# Substitutions in a minibinder against a putative Bacteriovoracaceae zinc protease

The target is a putative ATP-dependent zinc protease domain-containing protein from Bacteriovoracaceae, possibly represented here by a single domain.

Target sequence: MNQSYILAKEIREHRIDVKETKQDCEFVGWREEVSLPDFKLKNLKAKIDTGAKTSALHADNIEIVSVKGKKFVKFTFTSESGEHHTIKSPFIVERSIRSSNGDKTIRPVVKTEIKMGKHCFDIEVTLINRGMMGFKMLIGREALIGRFLINPAKHNLLKPKKES

Starting minibinder, 91 residues: RSRVEQLRDVVVDFLERNVDASVEELDRRNAELVRELRENGFVVLSANPGEDGGLDLNVAFDPKESRNVQAMILIYEEDGRLTATIQSPRQ

The predicted pose of the binder on its target:
């Protein structure tokens, strides 16, 4: 019996997945500035995080509320300049997210438009209190695949270059 | 076979050999994949772990044309499966 061949075929069919895309893609660095127009957030510093499927946004005072039978997520965001934003966005789902310290938490998901360079598109964003963790937004692979290639040696590639 | 198809074969083989590894453990196995890509004639332009585990790599297909990324490889866990996405710019 060729048990090693049978195991390899079973692994390929059920345990792994390989996807291929060929598209015009824009380059991003390991961090970029982005905008979330629906939330009125501009020049938001974001880290590129291919390890995460869904993008994440730091939020305080996260609360799921019902208004006229529809669920929303209320939350606050404080910009790096200290400006406070109070946001209410339609609730999509709660999703189990594994944090960097290994703990799993259940976090609400909202959907919003993001502007990254020349691209404007809808993303799902998990809401989590990141405290003082360097970057208040992480850009996950769902936003990147099909749209961007990553140059980890650079940053802010989506900003217009100075020309003279 | 095209260079993208050859790349896919190297990536598939790596995933199969590492199917029981966590994505965090794959960060430490970065050098294995880089070595195998180089043995197959690819130029590894960058190789980095993801923040929550996994790998992202950029390659060129030919040492004579090593200035440009010709494919990006993302390795991650999705829906209980060890997954790779190979993304090439359109030419």

The binder's fourth strand pairs with the target backbone from Arg15 to Gln23, while its first helix covers target Ile16 and Val18. Side chains from its third and fourth strands reach a largely nonpolar target surface comprising Ile145, Leu149 and Ile150. All structures and effects on binding are computed, not measured. Each variant alters the template, meaning the best binder so far.

## Variant 1: p.Val19His and p.Asp52Glu

With p.Val19His and p.Asp52Glu, predicted binding is weaker. Binder loop residue Val19 rests against target Ile11, Arg15 and Ile16, whereas histidine finds no lasting partner, and salt bridges to target Arg12 and Arg15 disappear. In another loop, Glu52 escapes the like charge of target Asp49 but makes only marginal contacts. The lost valine packing may dominate, although neither substitution is isolated.

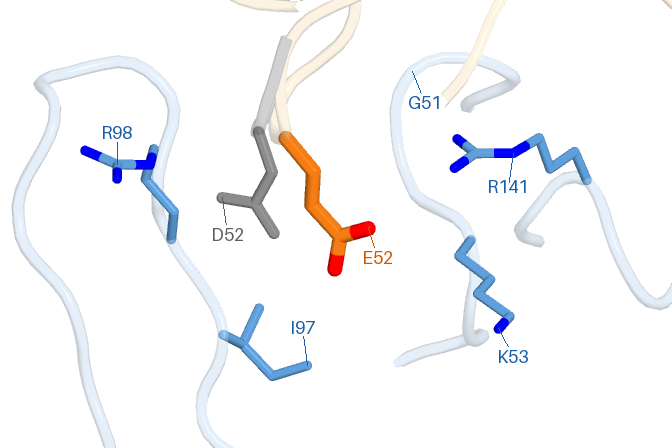
p.Asp52Glu near target Gly51, Ile97 and Arg98, with the old binder superposed on the new pose (old side chain gray, new orange, target blue). These views use one predicted model apiece and draw its polar contacts as dashes; the discussion ignores those that don't recur across predictions.

## Variant 2: p.Val19Arg and p.Asp79Glu

The loop substitutions p.Val19Arg and p.Asp79Glu are together disfavored by the calculation. Arg19 merely grazes target Glu13 and His14, and Glu79 brushes target Lys53, where aspartate had no stable contact. The pose shifts, and the same salt bridges are lost. Both variants at position 19 suggest that a compact nonpolar residue suits it.

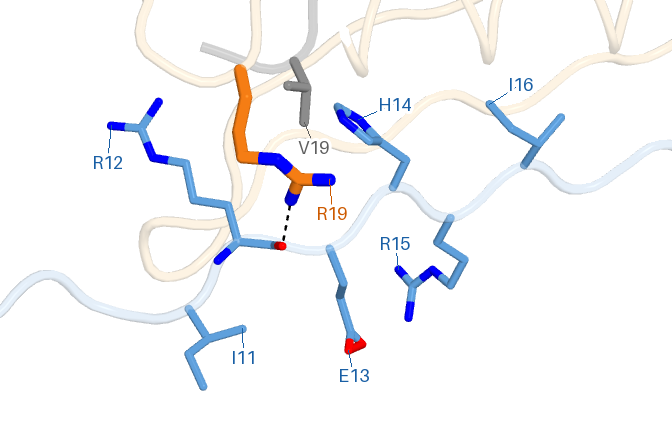
p.Val19Arg beside target residues Ile11 to Ile16.

## Variant 3: p.Glu51Arg

Predicted binding is essentially unchanged by p.Glu51Arg, which is not retained. The loop glutamate pairs with target Lys47 while lying near target Asp49, and arginine pairs with the aspartate while lying near the lysine. Either charge thus meets both attraction and repulsion, which plausibly explains the tie.

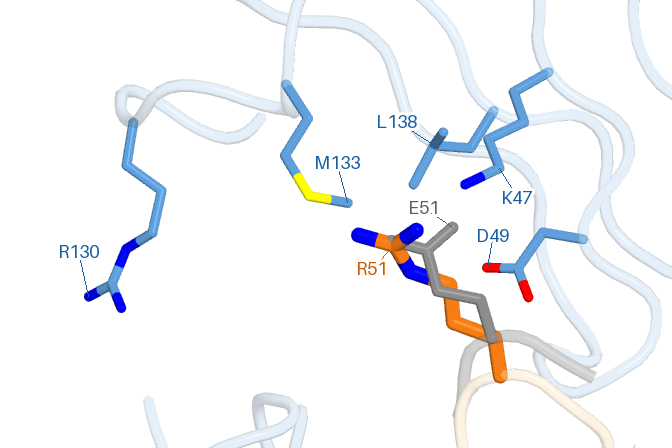
p.Glu51Arg with target Lys47 and Asp49.

## Variant 4: p.Met72Trp

The p.Met72Trp variant is predicted to bind more weakly. On the third strand, methionine touches target Ile150, and tryptophan additionally reaches target Thr50 and Ile145. Contacts elsewhere lapse, however, including the salt bridge from binder Glu78 to target Lys19. The bulky ring may disturb how the rest of the binder sits.

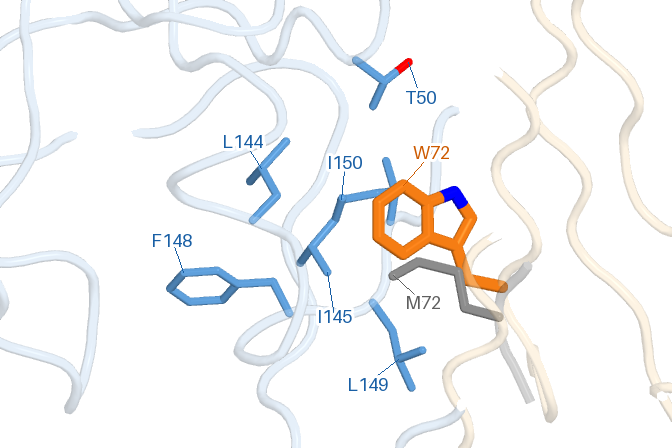
p.Met72Trp with target Thr50, Ile145 and Ile150.

## Variant 5: p.Asp56Glu and p.Gln87Phe

Combining p.Asp56Glu and p.Gln87Phe is computed to be highly unfavorable, and no reliable complex emerges. Asp56, on the second strand, only skims target Thr50 in the template. Gln87, on the fourth, hydrogen-bonds to target Thr21 and to the backbone of target Gly146 and Phe148. A phenyl ring cannot supply those bonds, making it the likelier cause.

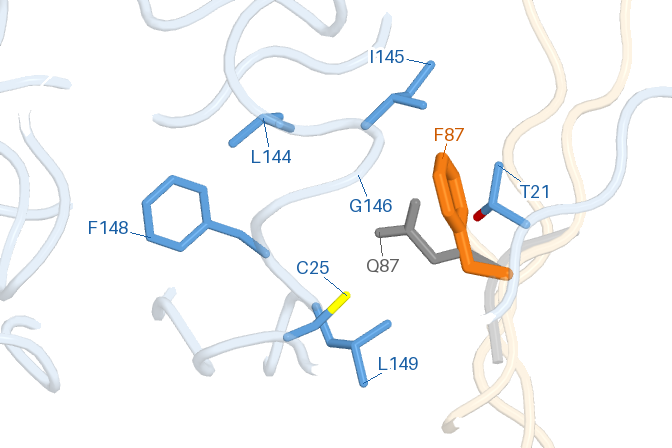
p.Gln87Phe superposed on the template's pose, with target Thr21, Gly146 and Phe148.

## Variant 6: p.Gln87Arg

Alone, p.Gln87Arg is far inferior by the score, and the binder cannot be placed with confidence. Glutamine makes its hydrogen bonds while nestled among target Cys25, Ile145 and Leu149. Arginine also donates hydrogen bonds, but its length and charge probably fit these surroundings poorly.

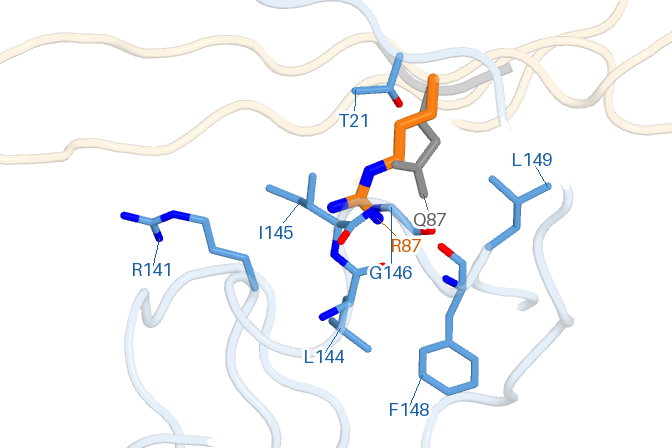
p.Gln87Arg superposed on the template's pose, with target Thr21, Ile145 and Leu149.

## Variant 7: p.Asn58Ala

The calculation disfavors p.Asn58Ala. This second-strand asparagine lightly touches target Ile150 and Pro152, and alanine keeps only the proline contact. Binder Glu78 also loses its salt bridge to target Lys19. Removing the amide may matter, but such faint local contacts do not explain the result.

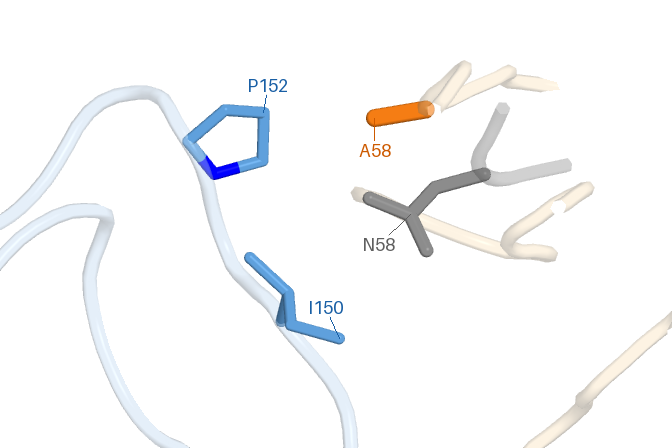
p.Asn58Ala with target Ile150 and Pro152.

## Variant 8: p.Ala84Arg and p.Gln87Ser

Predicted binding is much weaker with p.Ala84Arg and p.Gln87Ser, which yield no dependable pose. In the template, Ala84 pairs with the backbone of target Asp17 and Lys19. Arginine might crowd that strand junction, and serine is probably too short to reproduce the bonds of binder Gln87. Their effects cannot be separated.

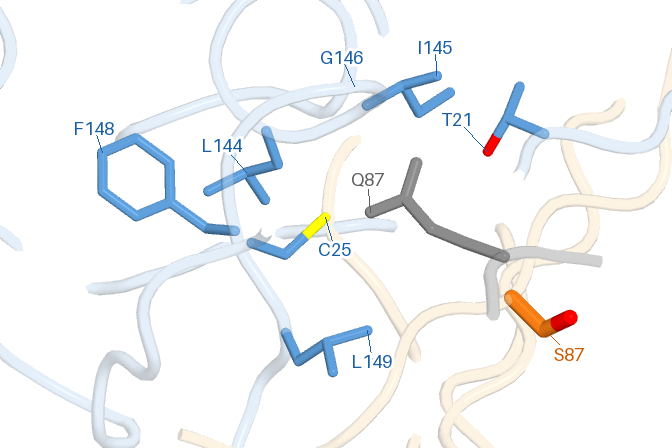
p.Gln87Ser superposed on the template's pose, with target Thr21, Gly146 and Phe148.

## Variant 9: p.Ser88Val and p.Arg90Ser

The variant carrying p.Ser88Val and p.Arg90Ser is predicted to bind more tightly and becomes the template. Backbone pairing with target Thr21 and Gln23 persists. Val88 adds contact with target Lys22, and Ser90, just past the fourth strand, adds a hydrogen bond to the backbone of target Asp24. These gains, together with valine's preference for strands, may outweigh contacts lost around the binder's first helix. Neither substitution can be credited alone.

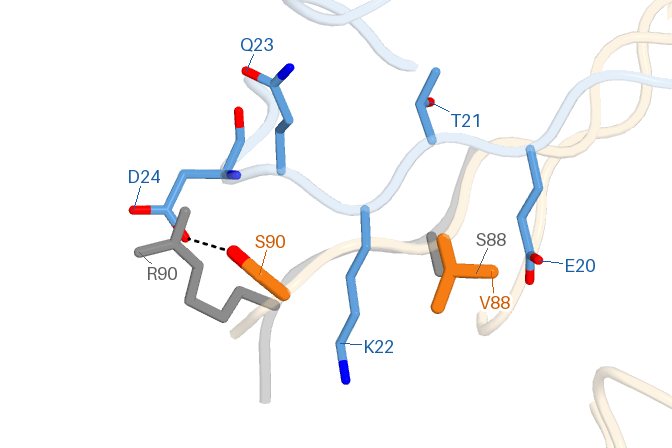
p.Ser88Val and p.Arg90Ser along target residues Glu20 to Asp24.

## Variant 10: p.Tyr76Gln and p.Glu78Gln

Together, p.Tyr76Gln and p.Glu78Gln are strongly disfavored by the calculation, leaving the binder's placement uncertain. On the template's third strand, Tyr76 lies against target Arg141, and Glu78 forms salt bridges with target Lys19 and Arg141 beside target Lys53. The glutamines remove both an aromatic face and a negative charge, either of which this basic patch may need.

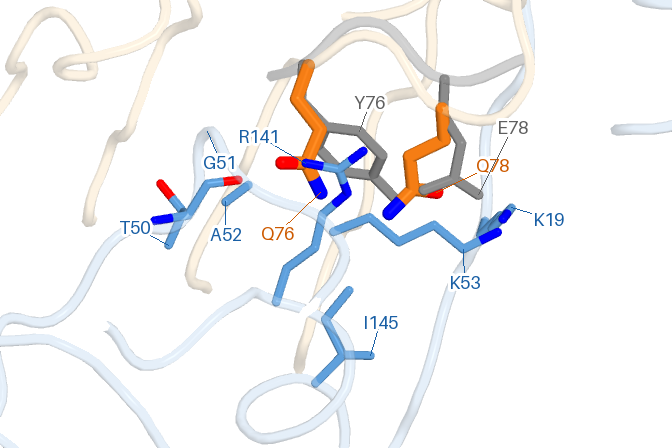
p.Tyr76Gln and p.Glu78Gln superposed on the template's pose, with target Lys19, Lys53 and Arg141.

## Variant 11: p.Thr85Glu and p.Pro89Ser

With p.Thr85Glu and p.Pro89Ser, the binder is predicted to bind far more weakly. Position 85 trades target Ile145 for target Lys19, and position 89 leaves target Leu149 for glancing contacts with target Lys22 and Gln23. Both fourth-strand residues become more polar, and their withdrawal from the nonpolar surface is a likely explanation.

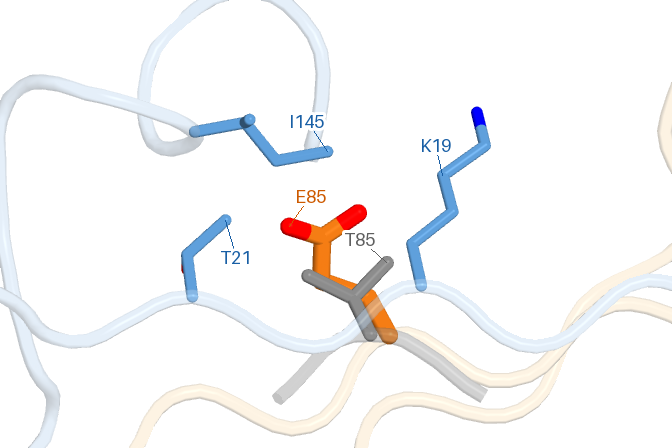
p.Thr85Glu with target Lys19, Thr21 and Ile145.

## Variant 12: p.Gln87Asn

The substitution p.Gln87Asn is computed to be very unfavorable. Asparagine keeps the hydrogen bond to target Thr21 and touches target Leu149, but loses the bonds to the backbone of target Gly146 and Phe148. Because it is just one methylene shorter, the amide's reach appears decisive, consistent with the other replacements here.

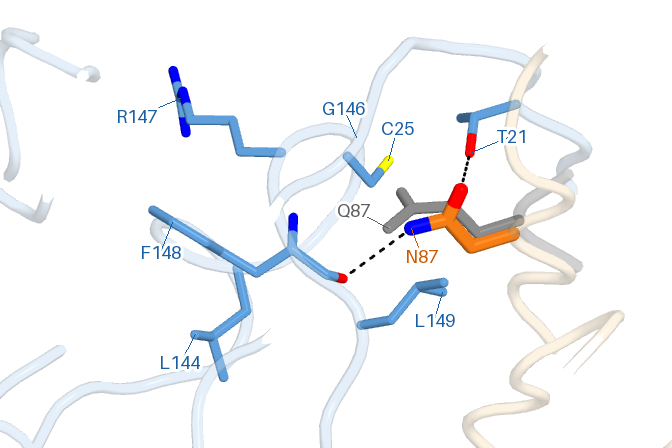
p.Gln87Asn with target Thr21, Gly146, Phe148 and Leu149.

## Variant 13: p.Glu5Ser

The substitution p.Glu5Ser is about neutral by the score and is not carried forward. Neither side chain at this first-helix position engages the target consistently.

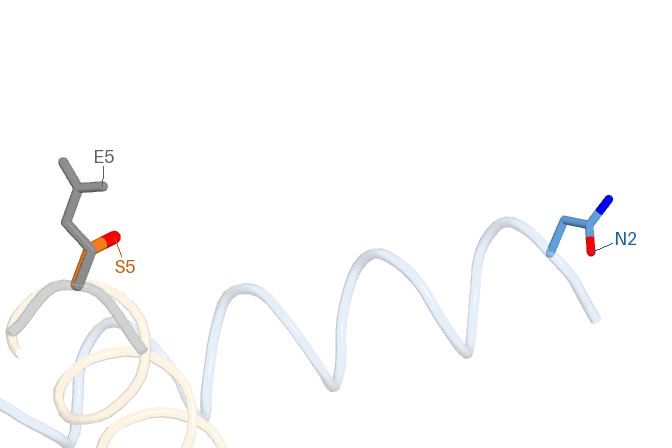
p.Glu5Ser with target Asn2.

## Variant 14: p.Glu5Lys and p.Met72Ile

Predicted binding is far weaker for p.Glu5Lys with p.Met72Ile. Position 5 still lacks a lasting contact, while position 72 moves from target Leu149 and Ile150 to target Phe27. Binder Gln87 also loses contact with target Cys25 and its bond to target Thr21. Branched isoleucine may fit less well than flexible methionine, although the charge reversal could contribute.

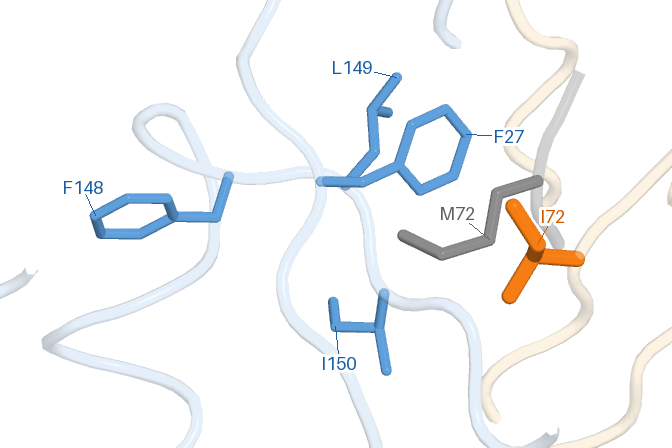
p.Met72Ile with target Phe27, Leu149 and Ile150.

## Variant 15: p.Met72Gln

The calculation favors p.Met72Gln, which joins the template. Glutamine preserves methionine's contact with target Leu149 and replaces packing against target Ile150 with a hydrogen bond to its backbone. A slender chain with a polar tip seems to suit this position better than bulk or early branching. Binder Gln87 gains contact with target Leu149 and again loses target Thr21 and Cys25, so those losses alone are unlikely to explain the preceding variant.

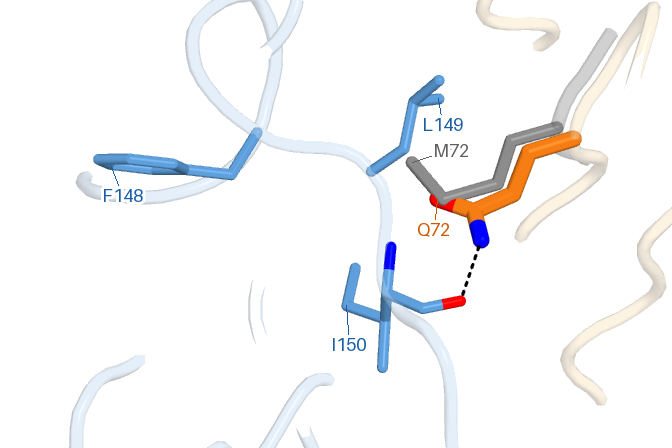
p.Met72Gln with target Phe148, Leu149 and Ile150.

## Variant 16: p.Leu82Tyr

The p.Leu82Tyr variant is greatly inferior by the score. Position 82 keeps its backbone bonds with target Arg15 and Asp17, so its own contacts offer no explanation. However, binder Arg81 loses contact with target His14 and Ile16, and binder Val88 loses its backbone bond with target Gln23. The larger ring may indirectly unsettle both ends of the fourth strand.

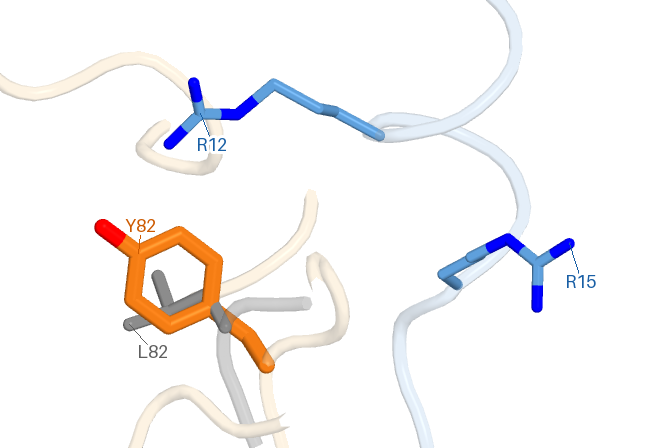
p.Leu82Tyr with target Arg12 and Arg15.

## Final design and target preferences

The best design is variant 15, which carries p.Met72Gln, p.Ser88Val and p.Arg90Ser. It is predicted to bind much more tightly than the starting binder, with a confidently modelled interface.

Final sequence: RSRVEQLRDVVVDFLERNVDASVEELDRRNAELVRELRENGFVVLSANPGEDGGLDLNVAFDPKESRNVQAQILIYEEDGRLTATIQVPSQ

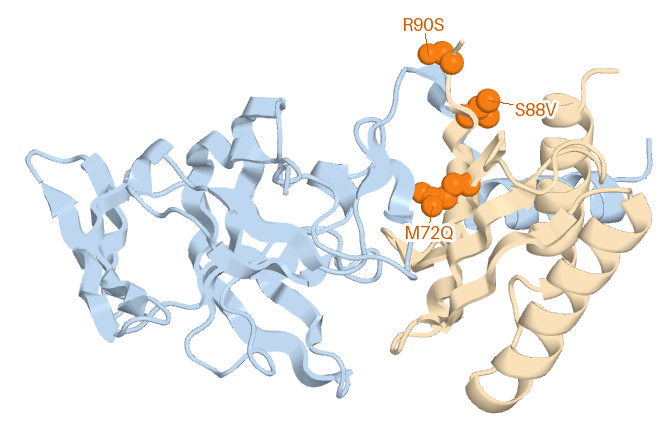
The final complex, with the target pale blue, the binder pale orange and side chains that differ from the start as orange spheres.

The predictions favor a binder strand paired with target Arg15 to Gln23, ending in the combination of Val88 and Ser90. They favor glutamine at binder positions 87 and 72, where amides reach the target backbone at Gly146, Phe148 and Ile150. Paired substitutions also suggest keeping compact, nonpolar Val19, aromatic Tyr76 and acidic Glu78, along with Thr85 and Pro89 against the target's nonpolar surface. Binder positions 5 and 51 appear more tolerant. The predictions disfavor shortening or enlarging Gln87, tryptophan and probably isoleucine at position 72, alanine at 58 and tyrosine at 82.